Engineer: The target is the archaeal cell division protein SepF: MQKESEKTIYLKAYPIKSYEEVKKVKDDVQAGNIVIIRFTPLVKKSLDELSKSVEELYKFVMSTGGDIARLGEDRIVITPPGIRIYREGGLKY

The starting nanobody, numbered sequentially: EVQLVESGGGLVKPGGSLRLSCAASGFTISDYFMAWFRQAPGKEREFVSAIWRSGSTLYARSVKGRFTISRDNAKNSLYLQMNSLRAEDTAVYYCAALGSPIPGFDEDDMDYWGQGTLVTVSS

Modelled complex:
């Protein structure tokens, strides 16, 4: 009997407005999804919360084996294990 | 004119310590995301540690608990205290700066670079 593998992988893009929303990001990535986070609202609210949020996401990626990269001027992409962000001498836009 | 000048590299035995300095001019380091990267022979430049305008810090997994990033705003200088050094820490260490409030983790994200300082950890 073949194993069923019909799970949809979503690419989810949304703003982060507070540190408390980091849990949602981690949950989405742990569910196997790619998440693109726009930090503009958090930059305007609190640089402390921004720092805390990104530090926690960086640690999360390091612990799970996923990947994290800056995307443009105001976004970060986070991936689960098995999905690497391609860098040809550094990702080019 | 922006300049970053690293110093403090040298030869050290395993288990030893070094303190790297990066003197910045042409901008105020407290307004920037400041980072240390390193490049071992034959390898790509990799992220080591960073400090935000807020003072929050990041560390690569391989150095957390052994390295401490700090800055002195009065001297416009960035530091990296490296303790419990290992052979795999041998590299040219680079100071880097990014003017965006959104952090970067890759070589291509940074706006400014120093010329680097060599750290050799060998018996």
């Amino acid at each position: 009997m073949q194993k069923e593998s019909e799970k949809t992988i979503y690419l989810k893009a949304y703003p982060i407005k507070s540190y408390e929303e980091v849990k949602k990001v981690k949950d989405d990535v742990q569910a196997g999804n790619i998440v693109i986070i726009r930090f503009t609202p958090l930059v305007k609210k609190s640089l402390d919360e921004l720092s805390k949020s990104v530090e926690e996401l960086y640690k999360f990626v390091m612990s799970t084996g996923g990947d994290i990269a800056r995307l443009g001027e105001d976004r970060i992409v986070i991936t689960p294990p098995g999905i690497r962000i391609y860098r040809e001498g550094g990702l080019k836009y | 004119e922006v300049q970053l000048v690293e110093s403090g590299g040298g030869l050290v035995k395993p288990g030893g310590s070094l303190r790297l300095s990066c003197a910045a001019s042409g901008f105020t380091i407290s307004d920037y995301f400041m980072a240390w990267f390193r490049q071992a022979p034959g390898k790509e430049r990799e992220f080591v540690s960073a400090i935000w305008r807020s003072g929050s810090t990041l560390y690569a997994r391989s150095v957390k608990g052994r390295f401490t990033i700090s800055r002195d705003n009065a001297k416009n200088s960035l530091y990296l205290q490296m303790n419990s050094l290992r052979a795999e820490d041998t590299a040219v260490y680079y100071c880097a700066a990014l003017g965006s409030p959104i952090p970067g983790f890759d070589e291509d994200d940074m706006d400014y670079w120093g010329q680097g300082t060599l750290v050799t950890v060998s018996s």

Analyst: All structures and binding changes here are predictions, not measurements.

Engineer: Does the nanobody swap D109E weaken binding?

Analyst: Yes, it is predicted to. Asp109 in CDR3 rests against SepF's Arg70. Glutamate keeps the charge, yet leaves no reliable pose, so its extra length may fit poorly.

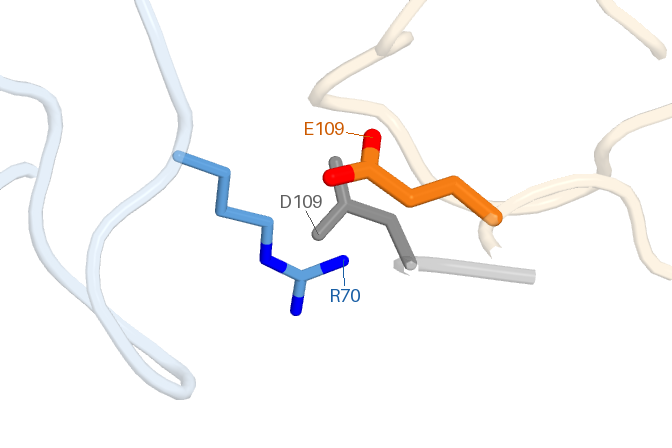
D109E beside SepF's Arg70, with the old side chain gray, the new orange and the target blue. These views use one predicted model apiece and draw its polar contacts as dashes; the discussion ignores those that don't recur across predictions.

Engineer: What do T57H, L58H and L98A do to binding?

Analyst: They weaken predicted binding. In CDR2, Leu58 lies against SepF's Glu55 and Thr57 grazes it, while CDR3's Leu98 brushes the target's Arg70. The variant cannot be placed confidently, and no single swap can be blamed.

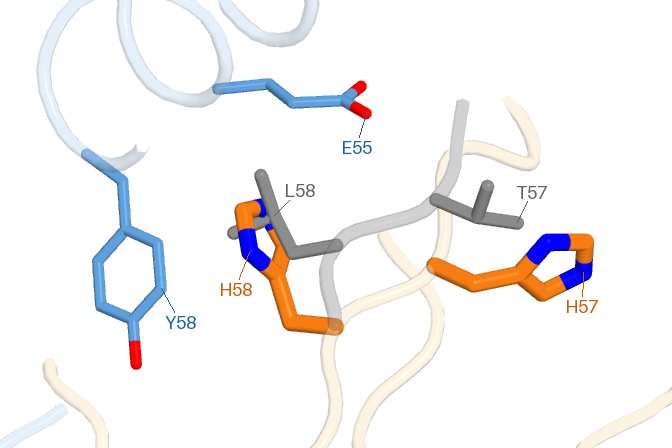
L58H and T57H near SepF's Glu55 and Tyr58.

Engineer: True or false: W52F with P101T would favor binding over the starting design.

Analyst: True, as modelled, and both carry forward. Trp52 contacts SepF's Ser51 and Val54, whereas the smaller phenylalanine meets its Glu55, which also gains a hydrogen bond from the binder's Ser54. Position 101 trades the target's Val43 for Leu47. Either swap could be responsible.

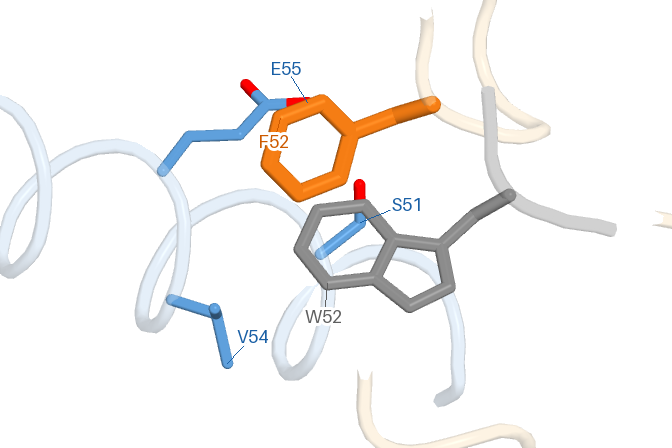
W52F beside SepF's Ser51, Val54 and Glu55.

Engineer: Do F52R, S100H and P103I weaken binding?

Analyst: Yes, sharply, in the prediction, and no dependable pose remains. They replace the ring against SepF's Glu55, the serine hydrogen-bonded to its Arg70 and the proline on its Val54. Any of these losses could matter.

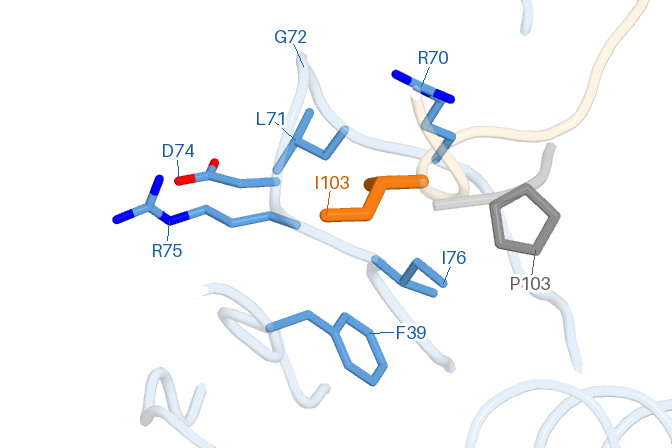
P103I overlaid on the earlier pose, near SepF's Phe39, Arg70 and Ile76.

Engineer: What do F52W, L98S and I102L do?

Analyst: They lower expected affinity. The binder's Ile102 nestles among SepF's Phe39, Val43, Leu50, Asp74 and Ile76, with a backbone hydrogen bond to Arg70. Leucine keeps much of the hydrophobic contact but loses that bond as the pose shifts. Trp52 adds the target's Tyr58, and Ser98 makes no lasting contact. Isoleucine's shape may suit this patch better, though it isn't tested alone.

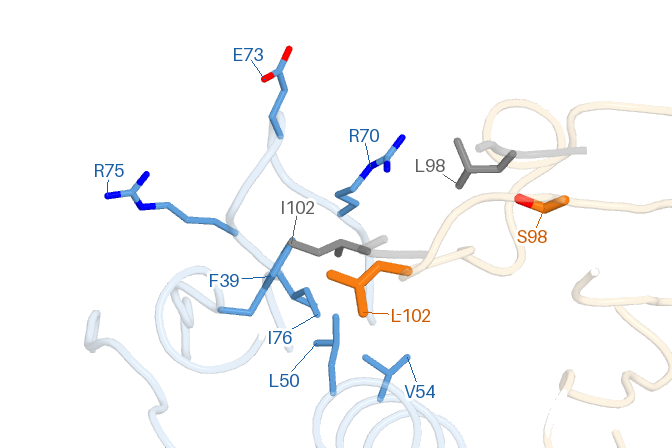
I102L and L98S with SepF's Phe39, Leu50, Val54, Arg70 and Ile76.

Engineer: True or false: L98E with G99F would improve on the best design so far.

Analyst: False; the pair is predicted to disfavor binding. Glu98 turns a glancing contact with SepF's Arg70 into a salt bridge, while position 99 makes no steady contact before or after. The binder's Ser56 loses the target's Glu55, and Thr101 loses its Leu47. One swap could be masking a benefit from the other.

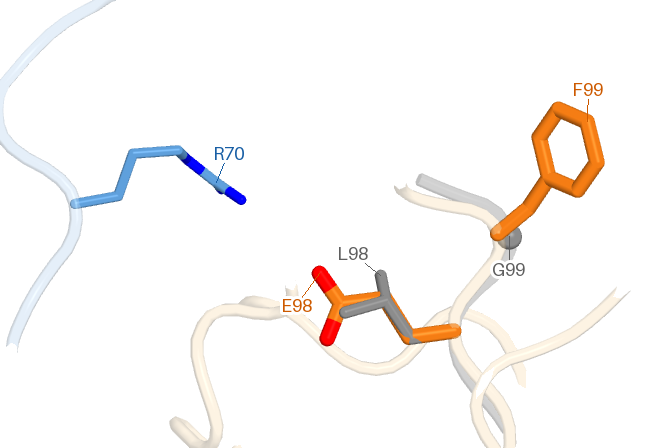
L98E and G99F near SepF's Arg70, with the old binder overlaid on the new pose.

Engineer: Does D31S weaken binding?

Analyst: No, predicted binding looks unaffected, and the swap is not kept. Neither side chain at this CDR1 position steadily touches SepF. The binder's Ser54 and Thr101 lose contact with the target's Glu55 and Leu47, apparently at little cost.

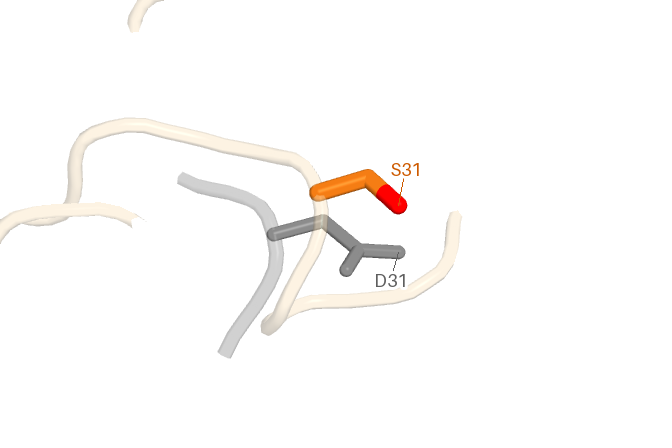
D31S, with no target residue close enough to draw.

Engineer: What do S54N, P103S and D108K do?

Analyst: They greatly weaken computed binding. Beforehand, Ser54 hydrogen-bonds to SepF's Glu55, Pro103 sits on its Val54, and Asp108 skims its Gly89. Afterward the placement is uncertain. A loosened CDR3 or the reversed charge might contribute.

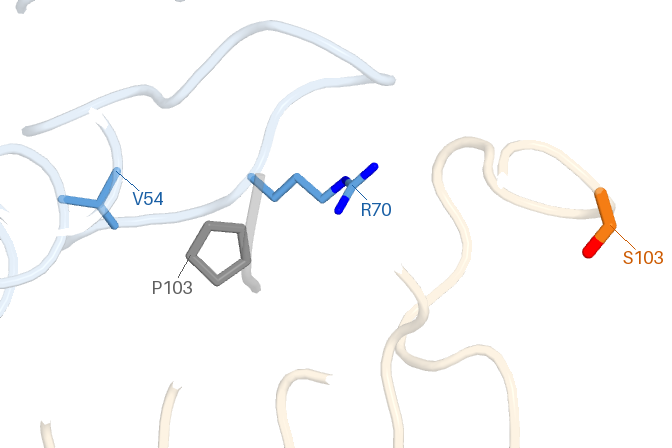
P103S overlaid on the earlier pose, near SepF's Val54 and Arg70.

Engineer: True or false: F52W, L98V and D106Q would favor binding.

Analyst: False; modelled binding is far weaker. Asp106's salt bridge to SepF's Arg87 becomes a hydrogen bond from neutral glutamine. Trp52 still meets the target's Glu55, Val98 loses the light touch on its Arg70, and the pose moves. The missing charge pair is a plausible cause, though not isolated.

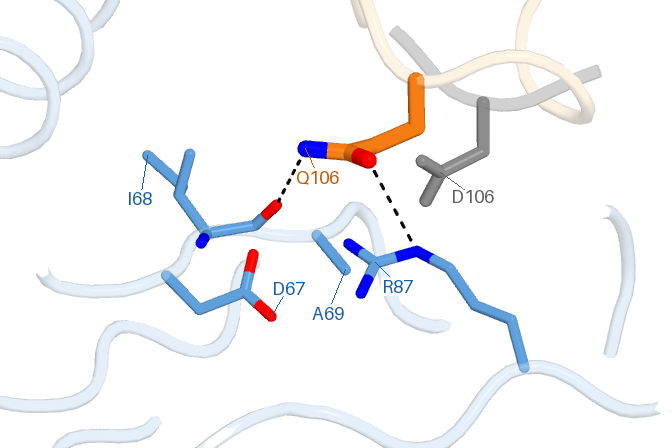
D106Q near SepF's Asp67, Ile68, Ala69 and Arg87.

Engineer: Do L98I, G104A and D106P weaken binding?

Analyst: Yes, that is the prediction. Pro106 gives up the salt bridge to SepF's Arg87, and Ile98 has no steady partner. Where Gly104 grazes the target's Tyr58 and Arg70, alanine meets Leu50 and Val54. The nanobody shifts, gaining framework contacts with SepF's Leu91 and Lys92 but losing its own Ser100 hydrogen bond. The new contacts apparently cannot repay those lost at the arginines.

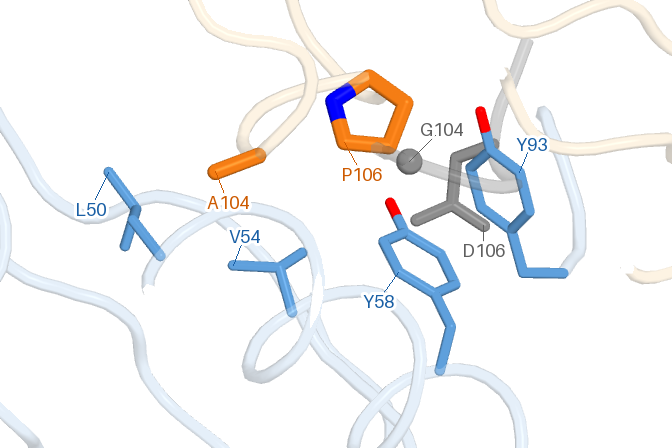
D106P and G104A near SepF's Leu50, Val54 and Tyr58, with the old binder overlaid on the new pose.

Engineer: What do D31S, L98E and T101V do?

Analyst: They greatly strengthen predicted binding, and all three carry forward. Glu98 forms a salt bridge with SepF's Arg70, which leucine only brushes. Position 101 leaves the target's Leu47 and grazes its Leu50, while Ser31 stays clear. The binder's Phe52, Leu58 and Ile102 gain contacts with SepF's Tyr58, Met62 and Arg70 respectively, though its own Ser56 and Asp109 lose some. Since D31S alone looks neutral, the gain probably comes from the charge pair, the valine or both.

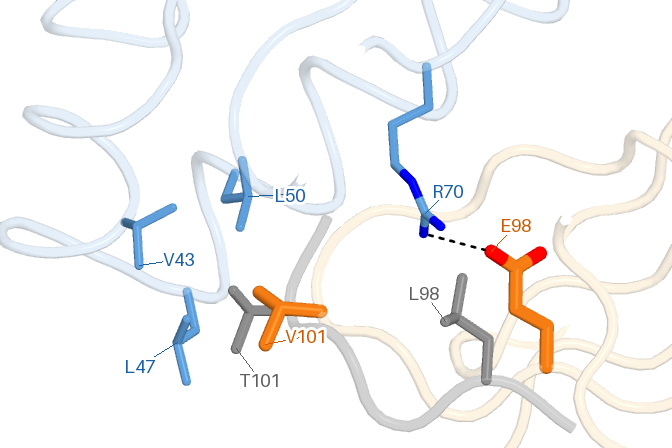
T101V and L98E with SepF's Val43, Leu47, Leu50 and Arg70.

Engineer: True or false: G99F alone would improve on the best design so far.

Analyst: False; expected affinity falls steeply. Neither residue steadily touches SepF, but its neighbors rearrange: Ile102 trades the target's Asp74 for Val54, Pro103 loses that valine, and Gly104 loses a backbone hydrogen bond to SepF's Tyr58. Glycine may permit a loop shape that phenylalanine disturbs, which could also explain the earlier result with L98E.

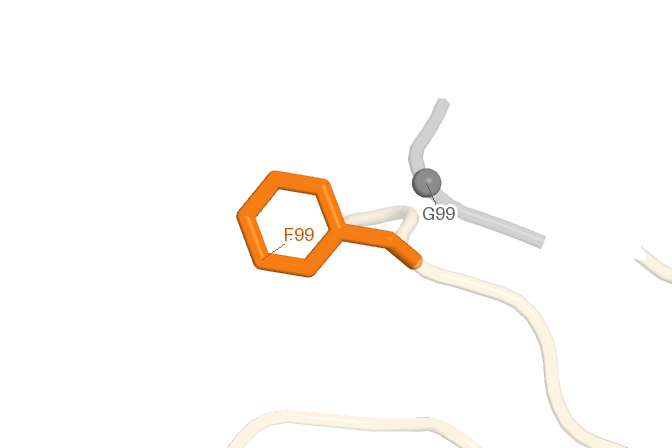
G99F, with no target residue close enough to draw.

Engineer: Does P103K weaken binding?

Analyst: Yes, severely, as modelled. Pro103 rests on SepF's Val54 and makes a backbone hydrogen bond to its Tyr58; with lysine, no convincing pose emerges. Isoleucine and serine here also accompany large losses, suggesting that proline's compact, rigid ring matters.

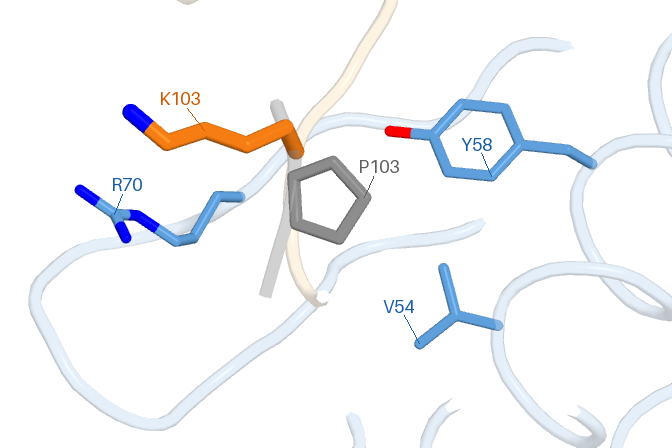
P103K near SepF's Val54, Tyr58 and Arg70.

Engineer: What do F52K and D106Q do?

Analyst: They weaken predicted binding drastically and leave the pose unresolved. The binder loses both the ring against SepF's Glu55 and Tyr58 and the charge paired with its Arg87. Lysine could in principle pair with that glutamate, but nothing suggests a rescue.

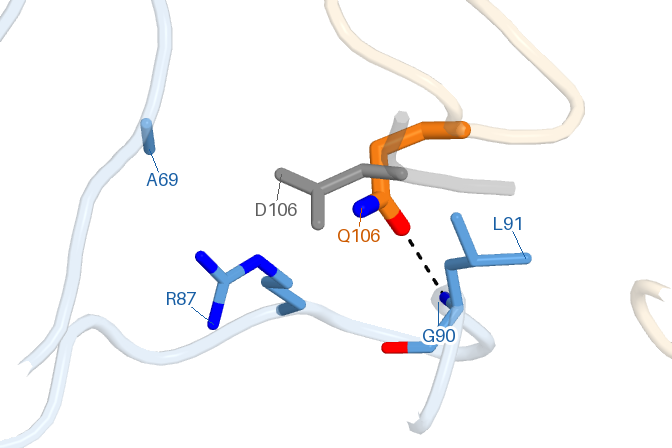
D106Q near SepF's Ala69, Arg87, Gly90 and Leu91.

Engineer: True or false: F52T with D106G would favor binding.

Analyst: False; computed binding is much weaker, with no trustworthy placement. Threonine probably covers less of SepF's Glu55 and Tyr58 than phenylalanine does, and glycine has no side chain for its Arg87. This trial cannot separate the two effects.

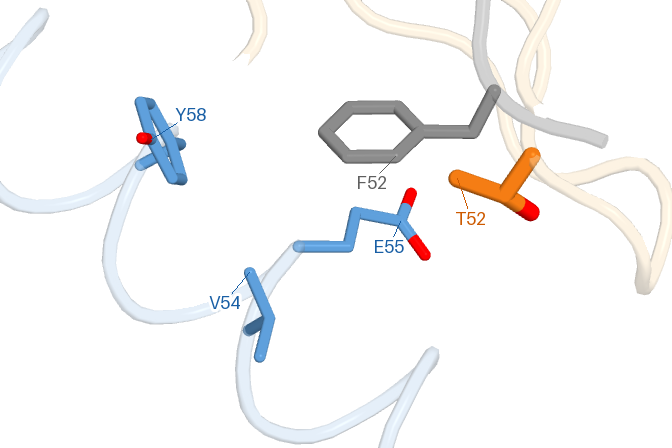
F52T beside SepF's Val54, Glu55 and Tyr58.

Engineer: Do F52L and T57V weaken binding?

Analyst: Yes, the predicted loss is large. The pose becomes uncertain even with the binder's Asp106 intact. Thr57 only skims SepF's Lys59, so suspicion falls on removing the ring from its Glu55 and Tyr58. Hydrophobicity alone may not suffice there, though T57V could contribute.

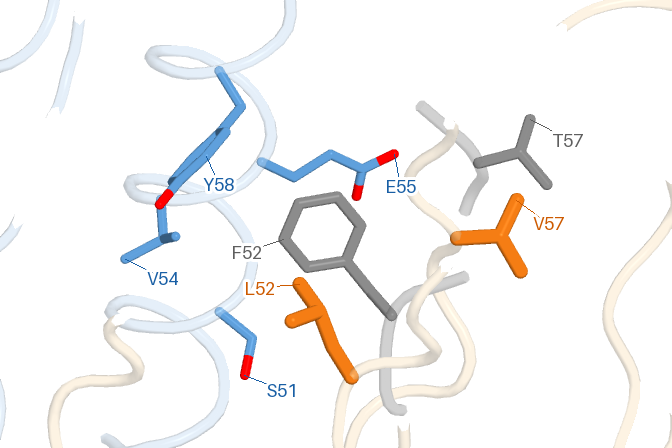
F52L and T57V near SepF's Ser51, Val54, Glu55 and Tyr58.

Engineer: What does F33H do?

Analyst: It strengthens predicted binding and is kept. Neither ring at this CDR1 position steadily contacts SepF. The framework's Arg61 gains contact with the target's Met62, but the contacts don't explain how the swap helps.

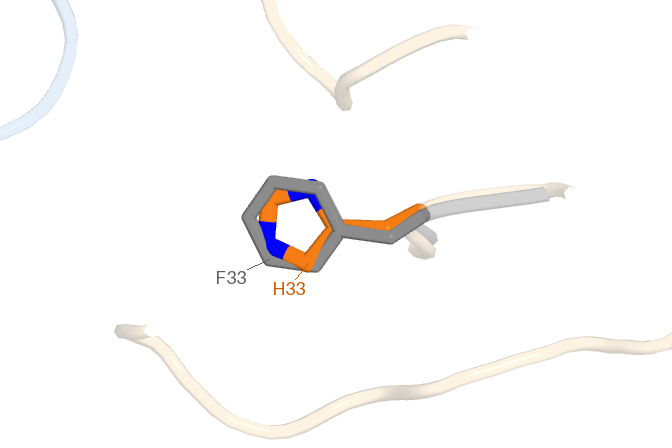
F33H, with no target residue close enough to draw.

Engineer: Which design comes out best overall?

Analyst: The one carrying D31S, F33H, W52F, L98E and P101V, predicted to bind far better than the start: EVQLVESGGGLVKPGGSLRLSCAASGFTISSYHMAWFRQAPGKEREFVSAIFRSGSTLYARSVKGRFTISRDNAKNSLYLQMNSLRAEDTAVYYCAAEGSVIPGFDEDDMDYWGQGTLVTVSS

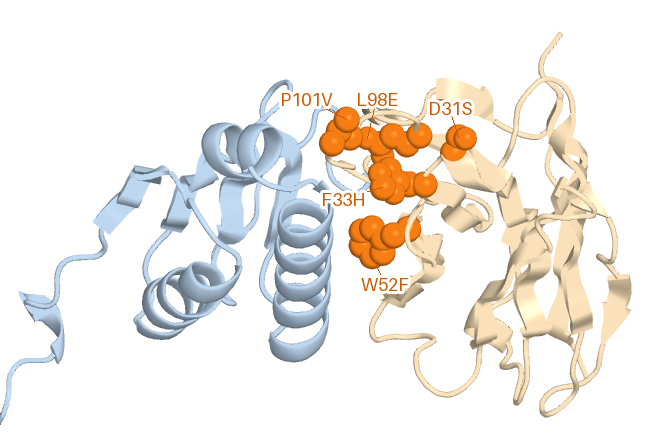
The final complex, with SepF pale blue, the nanobody pale orange and side chains that differ from the start as orange spheres.

Engineer: What does SepF want from a binder?

Analyst: The predictions favor a CDR3 that pairs acids with the target's arginines: Glu98 and Asp109 with Arg70, which also hydrogen-bonds to the binder's Ser100, and Asp106 with Arg87. Between them, they favor nonpolar side chains, with Ile102 on SepF's Phe39, Leu50 and Ile76, Pro103 on its Val54, and Phe105 on its Tyr58. In CDR2 they favor an aromatic ring at 52, phenylalanine in the best design, against the target helix bearing Glu55 and Tyr58. In CDR1, histidine at 33 seems to help indirectly.

They disfavor bulk at binder position 99, lysine at 103 and even a longer acid at 109. Replacing the binder's Asp106 or Ile102, or removing the ring at 52, also looks costly, though that evidence comes only from combined swaps.